Nanobody variants against an acetyl xylan esterase

Target, an acetyl xylan esterase from Actinomycetes: MSDAVIGKLADWIKEKNPEILELPEDLDIVETRTVTSLQFVEFLLYIEELRGSPIPADAMEIDSFRTLRSIADRHFAPTLATGE

Starting nanobody: EVQLVESGGGLVQPGGSLTLSCAASGSISMILSMAWYRQAPGKKRELVADINILGFINYMDSVKGRFTISRDNAKNSVYLQMNSLRAEDTAVYYCAAKDYIGLGGFMQHWGQGTLVTVSS

Backbone model:
Amino acid sequence: MSDAVIGKLADWIKEKNPEILELPEDLDIVETRTVTSLQFVEFLLYIEELRGSPIPADAMEIDSFRTLRSIADRHFAPTLATGE
Amino acid sequence: EVQLVESGGGLVQPGGSLTLSCAASGSISMILSMAWYRQAPGKKRELVADINILGFINYMDSVKGRFTISRDNAKNSVYLQMNSLRAEDTAVYYCAAKDYIGLGGFMQHWGQGTLVTVSS
Repeated sequence: MSDAVIGKLADWIKEKNPEILELPEDLDIVETRTVTSLQFVEFLLYIEELRGSPIPADAMEIDSFRTLRSIADRHFAPTLATGE
Repeated sequence: EVQLVESGGGLVQPGGSLTLSCAASGSISMILSMAWYRQAPGKKRELVADINILGFINYMDSVKGRFTISRDNAKNSVYLQMNSLRAEDTAVYYCAAKDYIGLGGFMQHWGQGTLVTVSS
């Protein structure tokens, strides 16, 4: 589940930024300016589409969005993978 | 409904400074980003600066180092500190906000604009 989510997140970013060939899951996409601030707003909406639910306001915390790994861990576990 | 009200525009000499303010009011849910756009006569509207809910900031190249965007979440307000103003900065400045409406969507709101004139 987490690897599939990470793949979809990476694909979205590469589609918007075709010059990016590799996007390591631990790359800090904020510090490296991998996406613009407006692209990040669109990315948040894509993350919600993948989640099937809104991101709660108290989960809107910059450190949870710095890497694809942290997004998958903080915003997708333990949803569909456990069936809970 | 959300309303955006700009203030702080005016006439200023080259090299001068202005601070633009924009306050959001009304039925506000969650503002994902706030931005300043500008439009000079006969030109296309252009994004000057934006700041999102996580604090990411972007500036257009020509204003980097001269303009500073900031956000006050308690007041649902955004500010644009404009320093070292040039004649090319003359434009109507518009505040914009993207308000979250759920399920991967937002609604964009625009202010009425405030005129900034940089002239000797």

The site is largely helical, with a hydrophobic patch around target F40, M60, I62 and F65 beside the polar S37. In the starting design, CDR2 covers this region, CDR1 meets target V41, L45 and A57, and CDR3 reaches target L45, E48 and P54. Numbering is sequential along each chain and follows no antibody scheme. All structures and outcomes here are computed predictions, untested by experiment.

1. D50S in the binder is a predicted regression from the running best, here the starting design. Binder D50, in CDR2, hydrogen-bonds to target S37 and rests against L38. With serine, the binder has no reliable modelled pose; the shorter, neutral side chain may be unable to maintain those contacts.

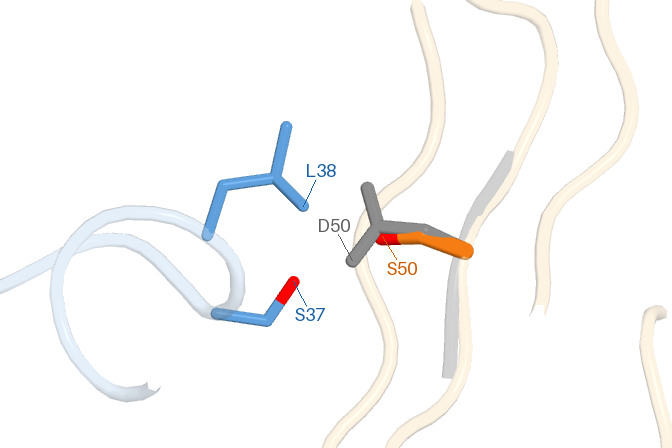
D50S overlaid on the earlier pose near target S37 and L38, with the old side chain gray, the new one orange and target residues blue. Dashes in these pictures mark polar contacts in a single prediction; the text goes by what most predictions agree on, which may be fewer bonds.

2. Consider D50R/L54H/Y100F: predicted affinity falls relative to the running best. Together these reverse the charge facing target S37, put a polar ring against target F40, M60 and F65, and remove the hydroxyl from a CDR3 tyrosine that hydrogen-bonds to target E48. The mutant cannot be placed with confidence, and any of the replacements could be responsible.

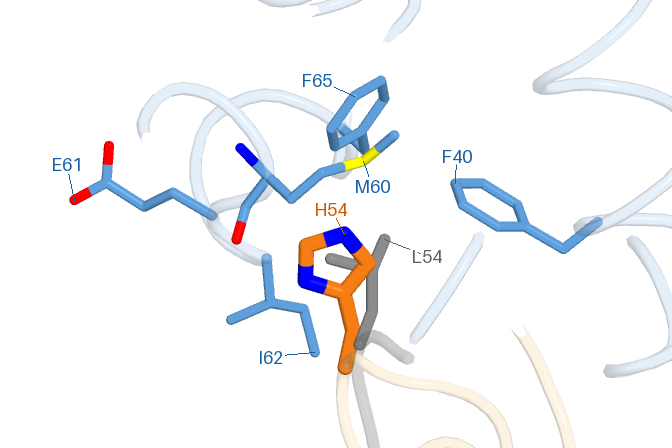
L54H overlaid on the earlier pose among target F40, M60, E61, I62 and F65.

3. If the binder takes on N52S, its engagement with the target is expected to be impaired. Binder N52, in CDR2, hydrogen-bonds to the backbone of target S37. No dependable pose emerges with serine, which is also polar but may be too short to reach that backbone.

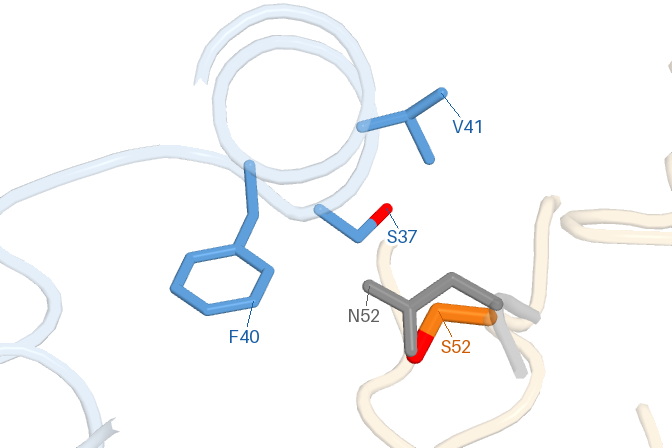
N52S overlaid on the earlier pose beside target S37, F40 and V41.

4. N52F is a modelled step back from the running best. Phenylalanine adds bulk and has no side-chain group to replace the amide's hydrogen bond to target S37. The binder's placement is again uncertain. With both a smaller and a larger residue faring worse, the position appears to depend on asparagine's particular geometry.

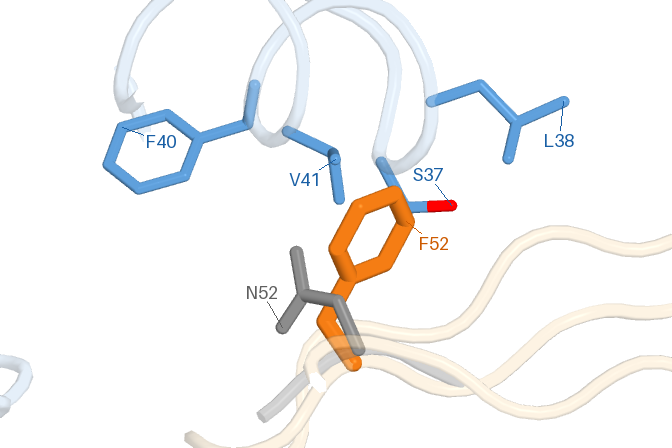
N52F overlaid on the earlier pose beside target S37, L38, F40 and V41.

5. Consider I57S: predicted affinity rises greatly, and this mutant becomes the running best. Either residue at this CDR2 position only grazes target S37, so direct contacts do not explain the gain. The neighbouring binder N58, however, now lies against target T36 and hydrogen-bonds to both the side chain and backbone of S37. In this setting, serine may let the strand settle more favorably.

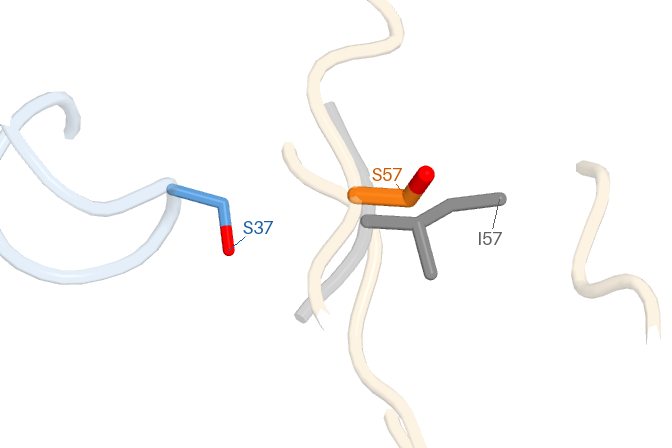
I57S beside target S37.

6. With I53T/L54E/G105L, engagement is expected to be severely impaired. In the running best, binder I53 skims target L44 and M60, binder G105 in CDR3 skims target E42, and binder L54 sits deep in the hydrophobic patch. The mutant finds no convincing pose. Burying a carboxylate near target E61 is a plausible cause, although L54E is not tested alone.

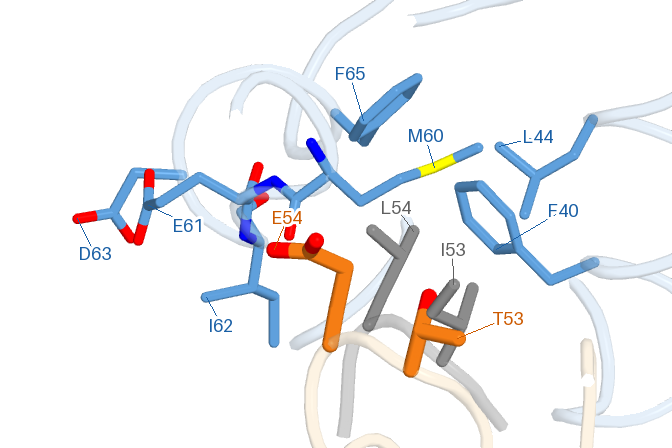
L54E and I53T overlaid on the earlier pose near target F40, L44, M60, E61, I62 and F65.

7. N52I is a large predicted regression from the running best. Binder N52 here touches target V41 as well as bonding to the S37 backbone. Isoleucine could in principle suit the valine, but its side chain cannot hydrogen-bond, and no reliable pose results. This again suggests that the amide matters.

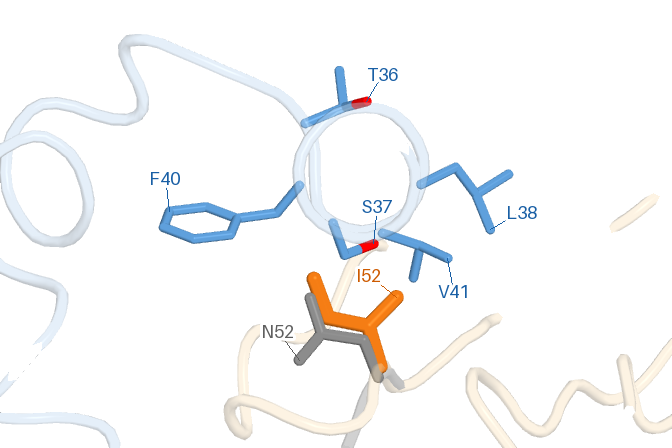
N52I overlaid on the earlier pose near target T36, S37, L38, F40 and V41.

8. Consider K98F: computed affinity drops far below that of the running best. Binder K98, in CDR3, leans on target V41, whereas the mutant has no trustworthy placement. A rigid ring may not fit where a flexible lysine does, though that contact alone hardly explains so large a loss.

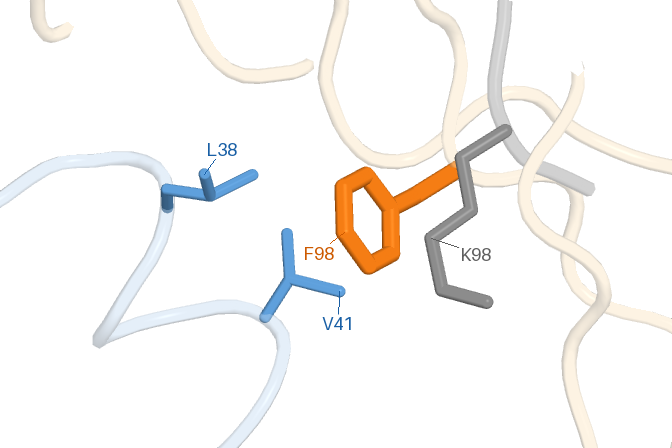
K98F near target L38 and V41.

9. If the binder takes on F56L, its engagement is predicted to be greatly enhanced, and the replacement joins I57S in the running best. Leucine keeps this CDR2 position against target V30, F40 and I62 while giving up the ring's contact with S37. Binder N58 gains a hydrogen bond from its backbone to target S37, and binder Y100 gains contact with target P54. The smaller hydrophobe probably lets its neighbours seat better.

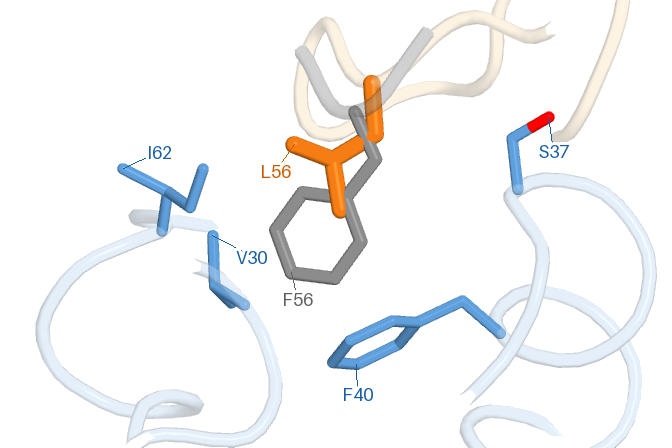
F56L among target V30, S37, F40 and I62.

10. N58D brings essentially no predicted change from the running best and is not kept. At this CDR2 position, aspartate turns a hydrogen bond with target R33 into a salt bridge and retains the side-chain contacts with T36 and S37. The bond from its own backbone to S37 is lost, which may offset the new charge pairing.

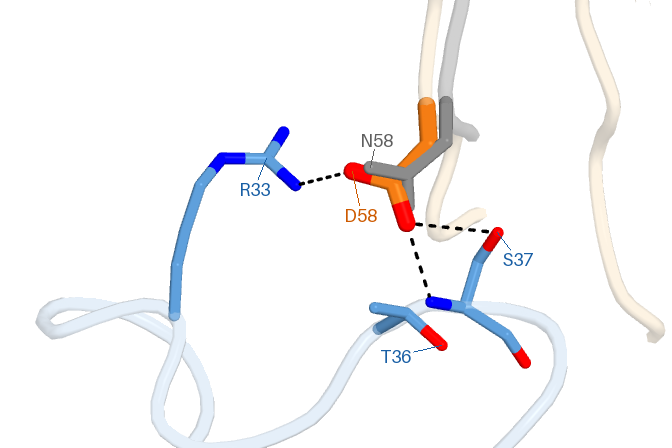
N58D beside target R33, T36 and S37.

11. Consider D50T: modelled affinity is sharply lowered relative to the running best. Aspartate's contacts with target S37 and L38 give way to an undetermined pose. Threonine, like serine, offers a hydroxyl on a short side chain, and apparently neither can stand in for the carboxylate.

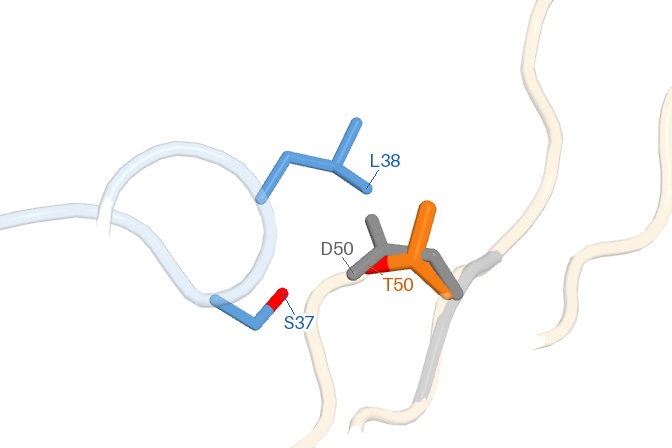
D50T overlaid on the earlier pose beside target S37 and L38.

12. With D50M/L56Y/G104S, engagement is expected to be much weaker. Methionine removes the carboxylate that bonds to target S37, and tyrosine returns a ring to the space by target V30, F40 and I62. Binder G104, in CDR3, has no lasting target contact beforehand. The mutant cannot be reliably positioned; earlier results cast suspicion on the first two replacements without separating them.

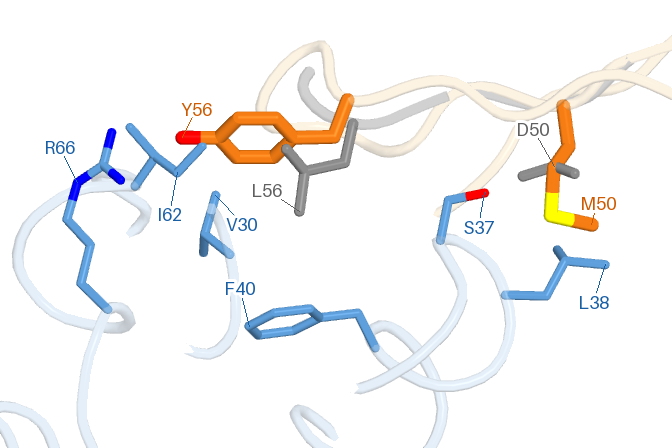
L56Y and D50M overlaid on the earlier pose near target V30, S37, L38, F40 and I62.

13. D50F/S57Y/G102A is a steep computed decline from the running best. Beforehand, binder D50 bonds to target S37, the backbone of binder S57 bonds to target R33, and binder G102 in CDR3 makes no consistent contact. No clear pose survives. Losing aspartate fits the other results at position 50, but crowding by the new rings or a stiffer CDR3 could contribute.

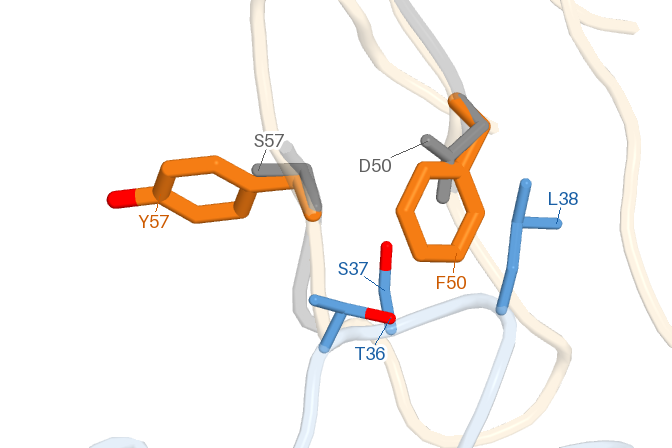
D50F and S57Y overlaid on the earlier pose near target T36, S37 and L38.

14. Consider S33R/L54R/N58D: predicted affinity is far lower than for the running best. The binder adopts a different pose, in which its new CDR1 arginine forms a salt bridge with target E48. Binder R54 leaves the hydrophobic patch for target L45, and binder D58 merely brushes target S53 and P54, away from its former partners. Since N58D alone is neutral, the arginines are the likelier cause, perhaps because the patch cannot accommodate a charge.

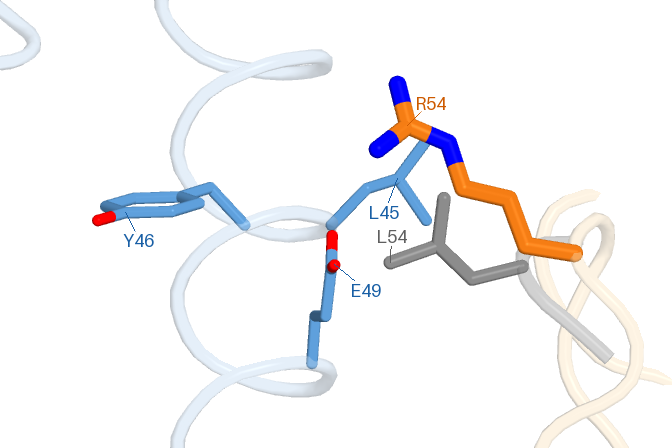
L54R near target L45, Y46 and E49, with the old binder overlaid on the new pose.

15. If the binder takes on L32W/L54I/S57H, its engagement is predicted to suffer badly. Binder W32, in CDR1, adds target L44 and M60 to its contacts, I54 stays in the hydrophobic patch, and H57 keeps the backbone bond to target R33. But the pose shifts: although binder I101 gains target V41 and L45, binder D50 loses L38 and binder L56 loses V30 and I62. The added contacts seem not to repay the disturbance to CDR2, and no single replacement can be blamed.

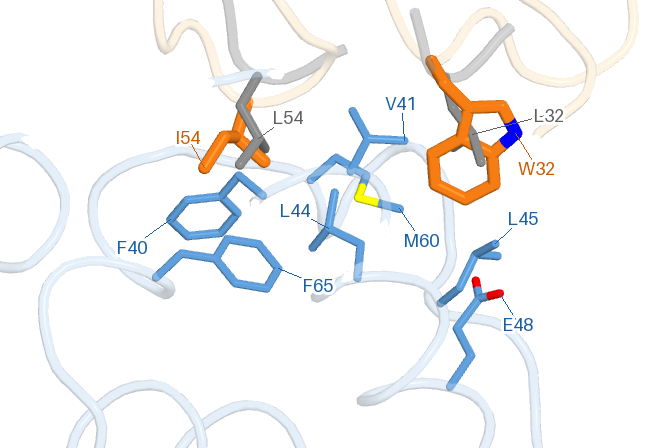
L54I and L32W among target F40, V41, L44, L45, M60 and F65.

16. S57I/N58D/L103I is a predicted improvement and becomes the running best. Binder I57, the starting residue restored, keeps the backbone bond to target R33, while D58 forms a salt bridge with that arginine. In CDR3, where L103 has no stable contact, I103 lies against target E48, E49, S53 and P54. Binder F106 gains target L45, while binder M30, K98 and Y100 lose target M60, V41 and P54, respectively. The new CDR3 packing is a plausible contributor, given that N58D alone is neutral, but the replacements may act together.

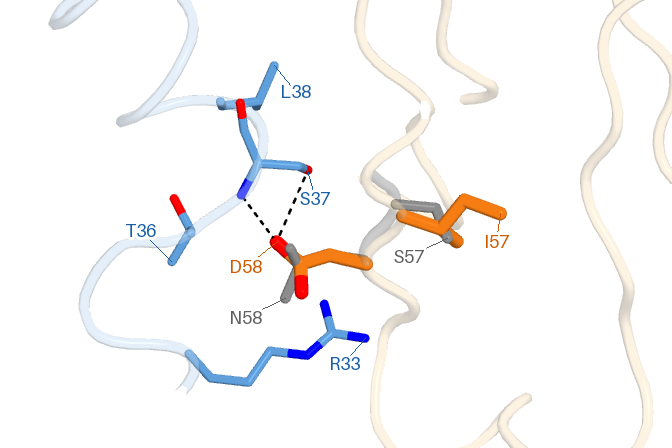
N58D and S57I beside target R33, T36, S37 and L38.

The best design overall carries F56L/N58D/L103I and is predicted to bind far better than the start, with a confidently modelled interface: EVQLVESGGGLVQPGGSLTLSCAASGSISMILSMAWYRQAPGKKRELVADINILGLIDYMDSVKGRFTISRDNAKNSVYLQMNSLRAEDTAVYYCAAKDYIGIGGFMQHWGQGTLVTVSS

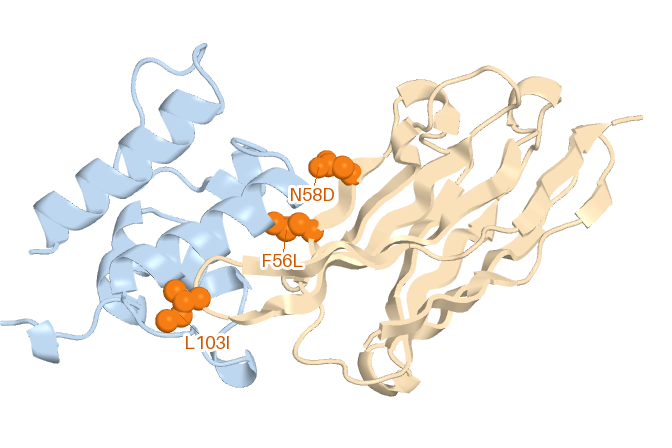
The whole final complex, with the target pale blue, the binder pale orange and the side chains that differ from the start as orange spheres.

The predictions favor a binder whose CDR2 combines precise polar contacts with compact hydrophobic ones. Around target S37 they favor binder D50 and N52, where every replacement tried fares worse, and asparagine or aspartate at 58, which also reaches target R33. For the patch around target F40, they favor leucine at binder positions 54 and 56. Position 57 appears to depend on context: serine helps greatly in the starting design, yet isoleucine serves in the best one.

Beyond CDR2, the favored design places binder L32 against target V41 and L45, and binder Y100, I103 and F106 along the stretch from target L45 to P54. The predictions argue against swapping binder D50 or N52 for short hydroxyl or hydrophobic side chains, and against phenylalanine at 56 or 98. More tentatively, since the evidence comes from combined replacements, they disfavor polar or charged residues at binder position 54 and added bulk at 32.